Target, an anti-sigma factor antagonist from Bacillota: MENKIRISTFDNGLIIKISGELDSYKTLAYKTKIRKEMERSQPLYLIFDFKNLQFLDSAGIGLVLGRYNEVKNYGGEVGVIGLSSYAEKIVKISGLSSVIGIYKSLAQFKKEVEVKNG

Starting design, a 64-residue minibinder: SSRENLPPPSREVLETFERFEVHLKGAIEYLRRNASDEEDRRILRTFEDLLPILQEPMADILAQ

Folding the sequences together gives this model.
């Protein structure tokens, strides 16, 4: 599995797709790339796509928490999509689901956000 | 040493992280007493590694 990050836009948000493994070194590099895009667009929604992430561990969770703190400075929100059932269990048992939104897909996120506002 | 480049988290974010830390500590304590297989032990290790990220200065979390 190749280790990489891909950042793309949707409507009023950014999608951050991370593939492979995370470690402290990659976490620092990915943080810099994400921050640059956040400064450029100030997204209302920051969505992490972990579909191709091999493991959701403390490095991945830390990356999300840091961006949560940053996006809250301007009233934005953080969500996560593409969690495996194992990673969903980690997120729910740890209590992380009380901090961020958990969705199966970008389509589900869009449907739930529009329904919530409708 | 101080983190001159990043502001401290807001009161709302700090309170959110403190509540998350309380939940995480409870989960760690439960798994330490009750982990029975390899999956449980992997989950426990993930939570144990996450805890210092929350407990160290909030500036370290902001630097993530």
């Amino acid at each position: 599995m190749e280790n990489k990050i891909r950042i793309s836009t949707f409507d009023n948000g950014l999608i951050i797709k991370i593939s492979g493994e995370l470690d402290s070194y990659k976490t620092l590099a990915y943080k810099t790339k994400i921050r640059k895009e956040m400064e450029r667009s100030q997204p209302l929604y920051l969505i992490f796509d972990f579909k191709n992430l091999q493991f959701l561990d403390s490095a991945g969770i830390g990356l999300v928490l840091g961006r949560y703190n940053e996006v809250k400075n301007y009233g934005g929100e953080v969500g996560v999509i593409g969690l495996s059932s194992y990673a969903e269990k980690i997120v729910k048992i740890s209590g992380l689901s009380s901090v961020i939104g958990i969705y199966k897909s970008l389509a589900q996120f869009k449907k739930e956000v529009e329904v919530k506002n409708g | 040493s101080s983190r001159e480049n990043l502001p401290p988290p807001s009161r709302e974010v700090l309170e959110t992280f403190e509540r998350f830390e309380v939940h995480l500590k409870g989960a760690i304590e439960y798994l330490r007493r009750n982990a029975s297989d390899e999956e449980d032990r992997r989950i426990l290790r993930t939570f144990e590694d996450l805890l210092p990220i929350l407990q160290e200065p909030m500036a370290d979390i902001l630097a993530q």

All structures and effects described here are computed, from predicted models assessed at the binding interface, and none is measured.

## Mutant 1: Asp49Glu

The starting design is the first reference for comparison. Asp49, in the binder's second helix, only grazes the target's Ser58. Asp49Glu is predicted to be tolerated, with essentially no change in binding. The longer side chain forms a hydrogen bond to Ser58, but such a bond may gain little over bonding to water. The reference stays as it is.

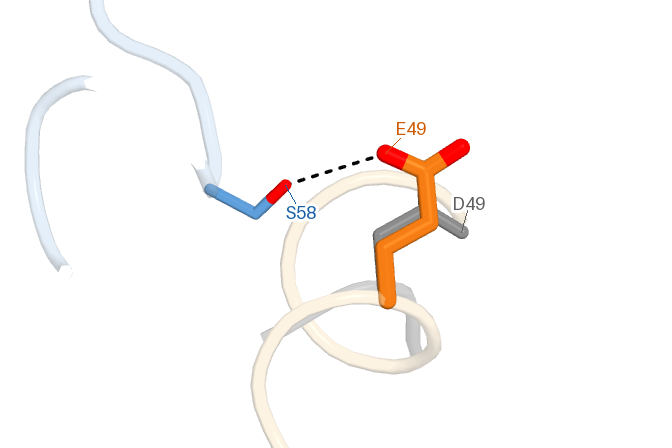
Asp49Glu beside the target's Ser58, with the old side chain in gray, the new one in orange and target residues in blue. Dashes in these pictures mark polar contacts in a single prediction; the text counts only contacts that most of the models share.

## Mutant 2: Asp49Leu and Gln64Trp

Asp49Leu changes the same position, while Gln64Trp replaces the binder's last residue, which rests on the target's Gly62. The pair is predicted to diminish binding and is dropped. Leu49 remains at the fringe of Ser58. Trp64 covers the target's Ala59 and Gly62 and makes a backbone hydrogen bond with Arg67. These added contacts do not explain the decline.

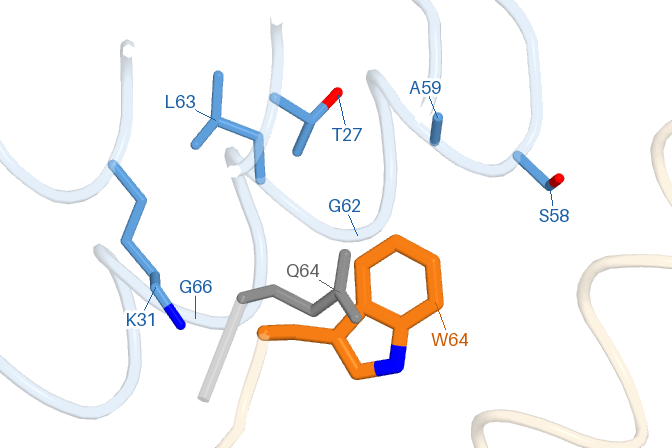
Gln64Trp with nearby target residues, including Ala59 and Gly62.

## Mutant 3: Ala27Leu and Glu39Asp

Ala27, in the first helix, touches the target's Ile93. Glu39, in the second, lies against the target's Tyr86 and forms a salt bridge with Lys89. With Ala27Leu and Glu39Asp, the modelled interface deteriorates sharply. Leu27 reaches both Ile93 and Ser94, but Asp39 loses the salt bridge and hardly meets Tyr86, and the binder's Phe20 parts from the target's Val99. Aspartate may be too short, or leucine may shift the helix.

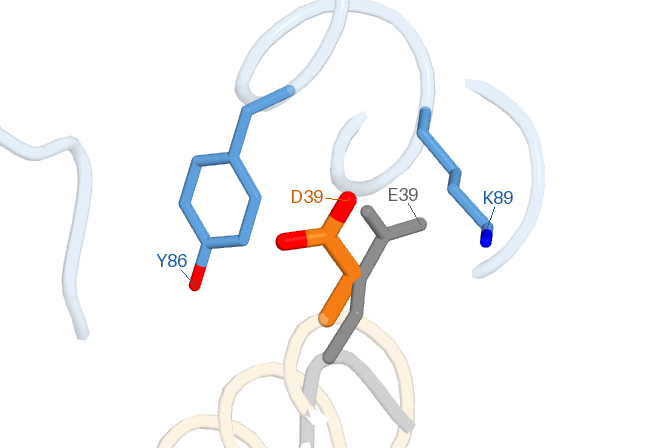
Glu39Asp with the target's Tyr86 and Lys89.

## Mutant 4: Leu24Phe and Phe47Trp

Leu24, in the first helix, contacts the target's Ser94, and Phe47, in the second, nestles against Ile90, Ile93 and Ser94. The predicted effect of Leu24Phe with Phe47Trp is strongly negative, and no reliable binding arrangement emerges. Enlarging two side chains that face the same spot probably overcrowds it, though either might do so alone.

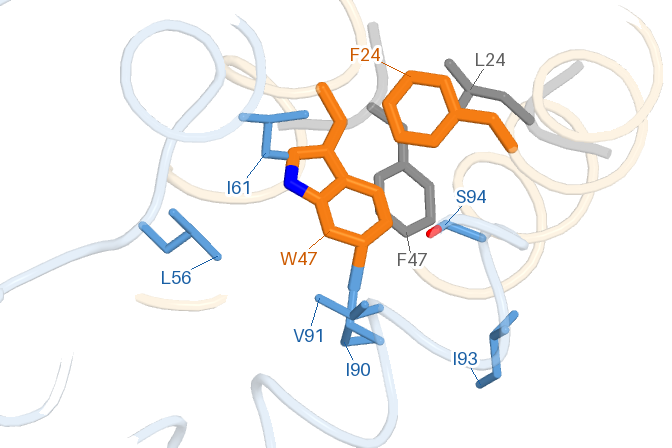
Phe47Trp and Leu24Phe with target residues including Ile90, Ile93 and Ser94.

## Mutant 5: His23Glu

His23, in the first helix, lies over the target's loop residue Gly95. His23Glu is predicted to be highly damaging. Glu23 still touches Gly95, so the contacts do not account for the loss. One possibility is that a negative charge sits poorly near the backbone carbonyls of this turn.

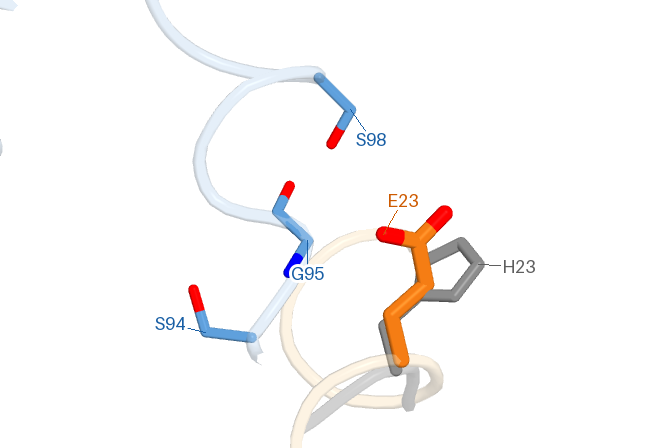
His23Glu with the target's Ser94, Gly95 and Ser98.

## Mutant 6: Phe20Ile and Asp49His

Phe20, in the first helix, fills a largely nonpolar patch formed by the target's Leu65, Ser94, Gly95, Leu96 and Val99, whereas Asp49 just brushes Ser58. Phe20Ile with Asp49His is predicted to diminish binding greatly. Ile20 keeps only Leu96 and Val99, His49 stays peripheral, and the binder's Ile43 loses the target's Lys89. The likelier cause is that isoleucine cannot span the patch as the ring does.

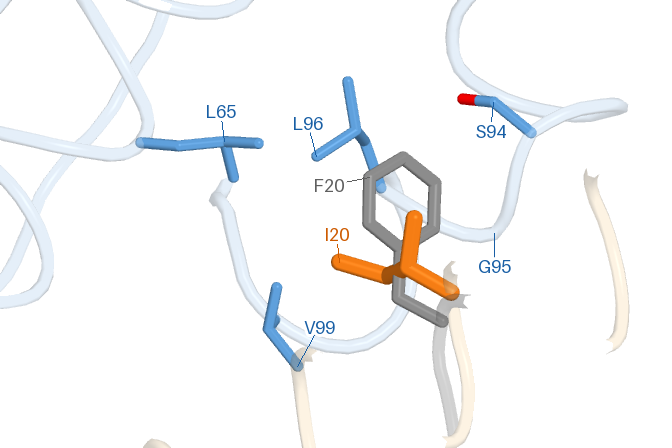
Phe20Ile with the target's Leu65, Ser94, Gly95, Leu96 and Val99.

## Mutant 7: Arg42Gly and Leu62Met

Both positions are in the second helix, where Arg42 leans on the target's Phe55 and Leu62 on its Asn69. The modelled interface deteriorates with Arg42Gly and Leu62Met. Met62 keeps Asn69 and adds a backbone hydrogen bond with the target's Arg35, while Gly42 gives up Phe55 and only skims Tyr86. The missing side chain and glycine's tendency to loosen helices may outweigh the new bond.

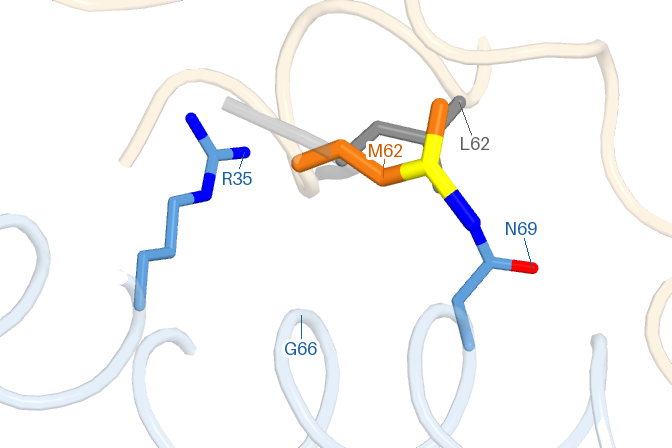
Leu62Met with the target's Arg35, Gly66 and Asn69.

## Mutant 8: Phe47Glu and Ile61Phe

Phe47 covers the target's Ile90, Ile93 and Ser94, and Ile61, late in the second helix, touches its Leu65. Together, Phe47Glu and Ile61Phe have a negative predicted effect. Glu47 retains only Ser94, Phe61 finds no stable contact, and the binder's Phe17 loses Leu65. The binder's Ile43 and Thr46 pick up Ile93 and Ile90, respectively, perhaps partly compensating for a charged side chain that suits these isoleucines poorly.

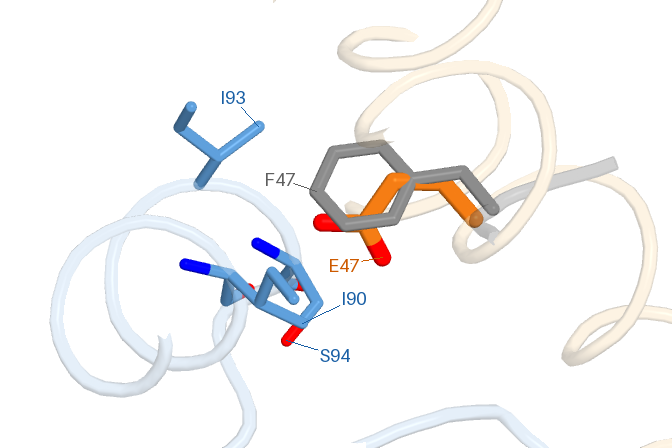
Phe47Glu with the target's Ile90, Ile93 and Ser94.

## Mutant 9: Phe17Leu and Arg42Phe

Phe17, in the first helix, sits against the target's Leu65 and Tyr68, and Arg42 against Phe55. Phe17Leu with Arg42Phe is predicted to be very damaging. Phe42 holds Phe55 and adds the target's Tyr86, but Leu17 loses Tyr68 and scarcely reaches Leu65 or Val99. The smaller side chain at 17 probably leaves a gap, although the pair does not isolate its effect.

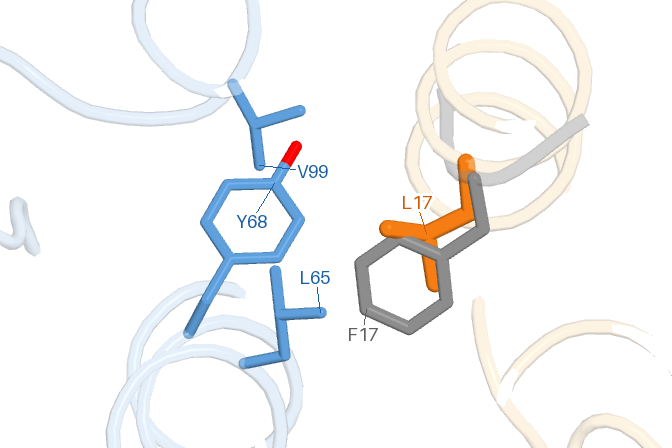
Phe17Leu with the target's Leu65, Tyr68 and Val99.

## Mutant 10: Thr16Ser and Gln64Glu

Thr16, in the first helix, contacts the target's Tyr68 and Val99, and the terminal Gln64 meets Gly62. Combining Thr16Ser and Gln64Glu is predicted to diminish binding. Ser16 hydrogen-bonds to Tyr68 but loses the nonpolar contacts, and Glu64 has no lasting hold on the target. Threonine's methyl group may be worth more than the new bond, though the change at 64 could also contribute.

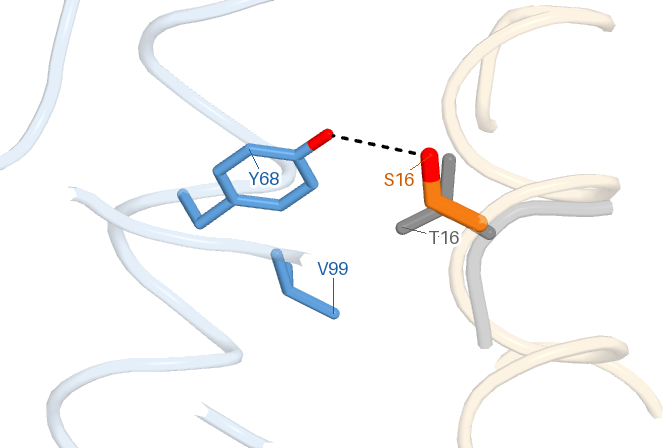
Thr16Ser with the target's Tyr68 and Val99.

## Mutant 11: Phe47Ser

Phe47Ser, on its own, removes the ring that lies on the target's Ile90, Ile93 and Ser94. The predicted effect is severely negative, and the binder can no longer be placed with confidence. A small polar residue presumably leaves the isoleucines uncovered. The milder loss in mutant 8 may reflect glutamate's longer chain or the accompanying mutation.

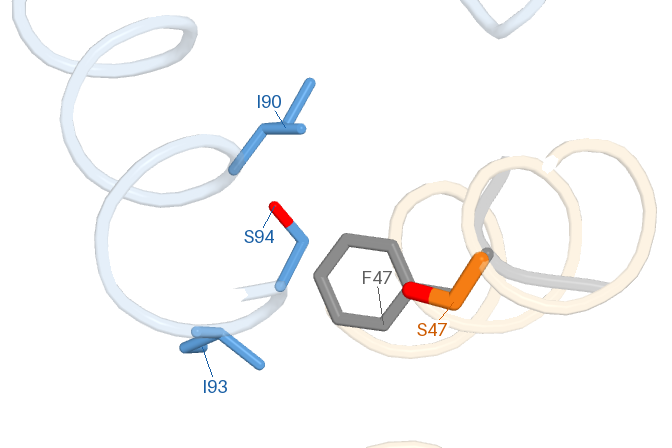
Phe47Ser with the target's Ile90, Ile93 and Ser94.

## Mutant 12: Arg3Glu and Thr46Val

Arg3, in the binder's opening loop, has no consistent target contact, while Thr46, in the second helix, rests on the target's Asp57. Arg3Glu with Thr46Val is predicted to boost binding, and this mutant becomes the reference. Glu3 also stays clear of the target. Val46 keeps Asp57 and gains the target's Phe55. Swapping a hydroxyl for a methyl plausibly suits that aromatic neighbour, but an indirect effect of the charge reversal at 3 cannot be excluded.

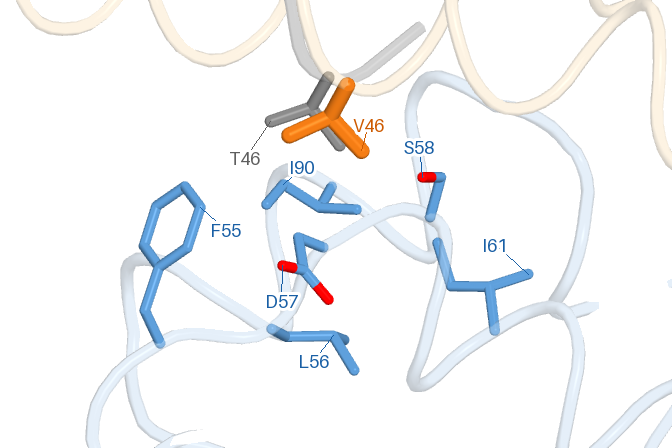
Thr46Val with target residues including Phe55 and Asp57.

## Mutant 13: Phe20Asn and Leu54Asp

Phe20 occupies the patch around the target's Leu65, Leu96 and Val99, and Leu54, in the second helix, lightly touches Leu65. Phe20Asn with Leu54Asp is predicted to diminish binding drastically, leaving no dependable model of the complex. Both put polar groups beside a nonpolar surface, which likely makes its burial costly.

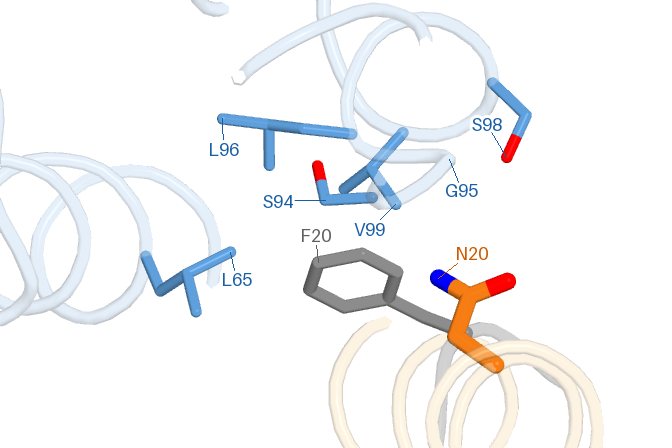
Phe20Asn, laid onto the earlier design's pose, with target residues including Leu65, Leu96 and Val99.

## Mutant 14: Ser10His and Val13His

Early in the first helix, Ser10 grazes the target's Asn69, and Val13 tucks against Tyr68, Asn69 and Lys72. With Ser10His and Val13His, the modelled interface deteriorates markedly. His10 just reaches the target's Asn73, and His13 keeps valine's partners while adding a hydrogen bond to Asn69. The contacts offer no clear explanation, though a bulkier, polar ring may fit less well than valine.

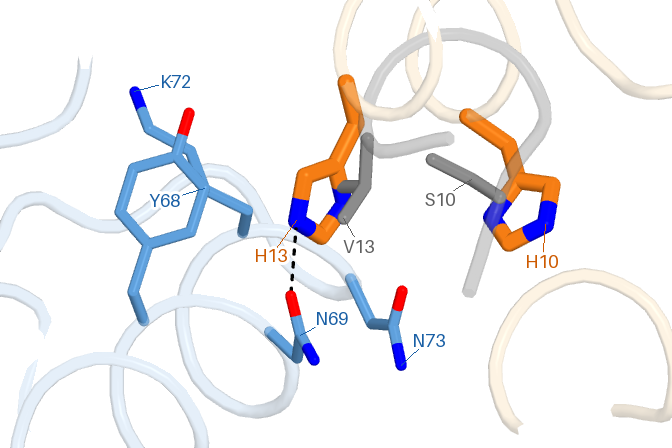
Val13His and Ser10His with the target's Tyr68, Asn69, Lys72 and Asn73.

## Mutant 15: Phe17Asn

Phe17Asn replaces the ring lying against the target's Leu65 and Tyr68. It is predicted to be severely damaging, and the binder's position becomes uncertain. Taken with the leucine in mutant 9, this suggests that the site needs a large aromatic surface as well as nonpolar character.

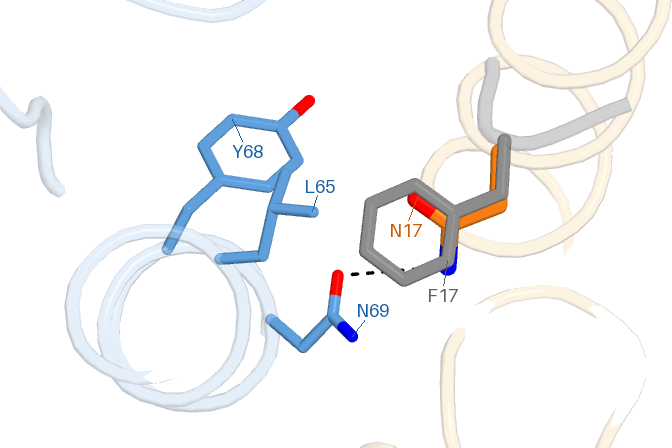
Phe17Asn with the target's Leu65, Tyr68 and Asn69.

## Mutant 16: Asn5Met and Val46Ala

Asn5, in the opening loop, makes no regular contact with the target, while Val46 touches its Phe55 and Asp57. Asn5Met with Val46Ala has a strongly negative predicted effect. Met5 remains unengaged, and Ala46 loses both partners, only brushing the target's Ser58. A salt bridge in the reference, between the binder's Asp40 and the target's Lys89, also disappears. Position 46 seems to need more bulk than alanine offers.

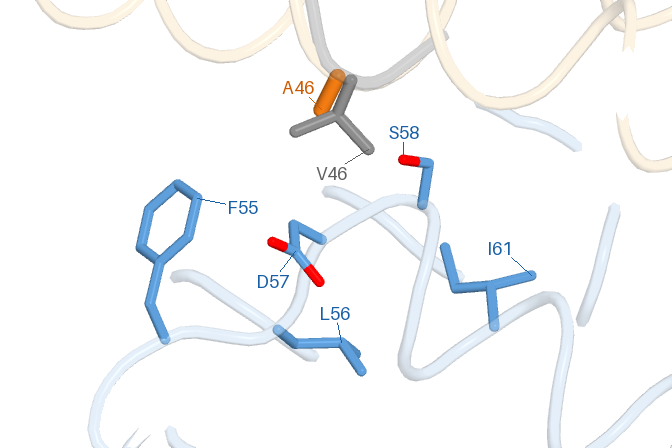
Val46Ala with target residues including Phe55, Asp57 and Ser58.

## Mutant 17: Pro57Met

Pro57 lies within the binder's second helix and has no persistent target contact. Pro57Met is predicted to be advantageous and is carried forward in the new reference. Met57 settles on the target's Gly62 and Leu65, and the binder's Ile61 gains Asn69. Methionine probably fills the space left open by the glycine, and removing proline may also regularize the helix. The gain comes even though the binder's His23 loses its contacts with Ser94 and Gly95 and a hydrogen bond to the backbone of Ile93.

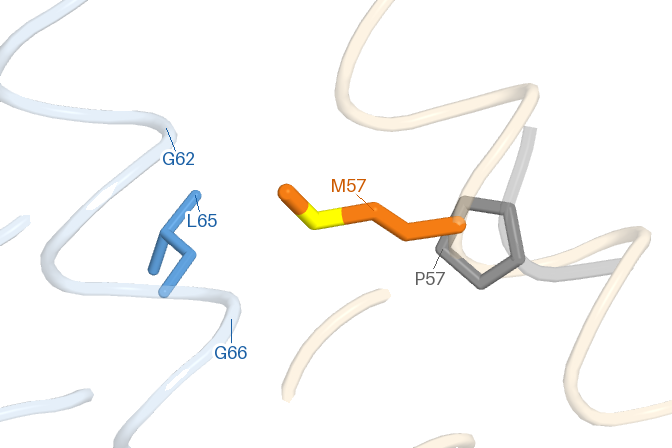
Pro57Met with the target's Gly62, Leu65 and Gly66.

## Mutant 18: Phe20Pro

Phe20Pro replaces the ring that stretches from the target's Leu65 to its Ser94, Gly95, Leu96 and Val99. Binding is predicted to diminish steeply. Pro20 keeps only Gly95 and Leu96. The binder's Pro9, Phe17 and His23 gain the target's Asn73, Val99 and Gly95, respectively, while the Ala27 contact with Ile93 and the Asp40 salt bridge with Lys89 are lost. Like isoleucine and asparagine, proline is probably too small here, and it may also distort the helix.

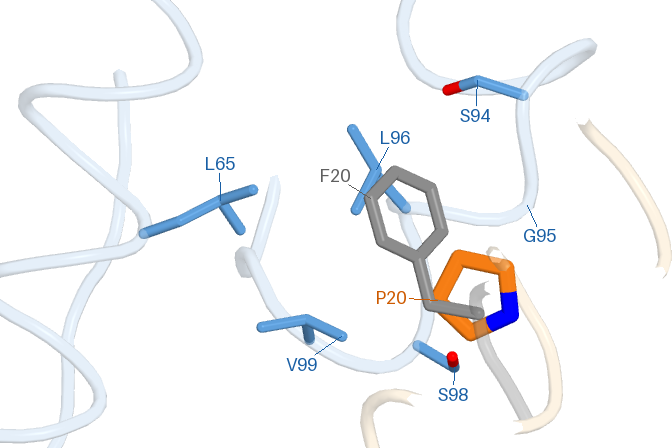
Phe20Pro with target residues including Leu65, Gly95, Leu96 and Val99.

## The resulting design

The best design is mutant 17, which carries Arg3Glu, Thr46Val and Pro57Met. Its interface is modelled with confidence, and it is predicted to bind far better than the starting design.

Final sequence: SSEENLPPPSREVLETFERFEVHLKGAIEYLRRNASDEEDRRILRVFEDLLPILQEMMADILAQ

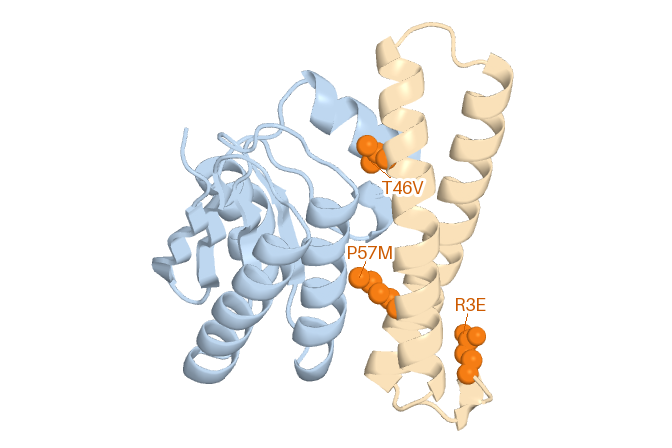
The whole final complex, with the target in pale blue, the binder in pale orange and the side chains that differ from the start as orange spheres.

## What this target wants

The predictions favor phenylalanines at binder positions 17, 20 and 47. These cover, respectively, the target's Leu65 and Tyr68, the patch around Leu96 and Val99, and Ile90 and Ile93. They also favor methionine at 57, over the target's Gly62 and Leu65, and probably valine at 46, beside Asp57. The binder's Ile43, Leu50, Ile53 and Ile61 extend this nonpolar face.

At the edges, the models support keeping compact residues at 13, 16 and 27, and Glu39 and Asp40 paired with the target's Lys89, although none of these is tested alone. Position 49 accepts either acidic residue.

The predictions argue against smaller or polar replacements for the three phenylalanines, enlarging 24 and 47 together, glutamate at 23 and probably alanine at 46. Added hydrogen bonds at the rim bring no evident gain in these mutants, so close nonpolar packing looks the better priority.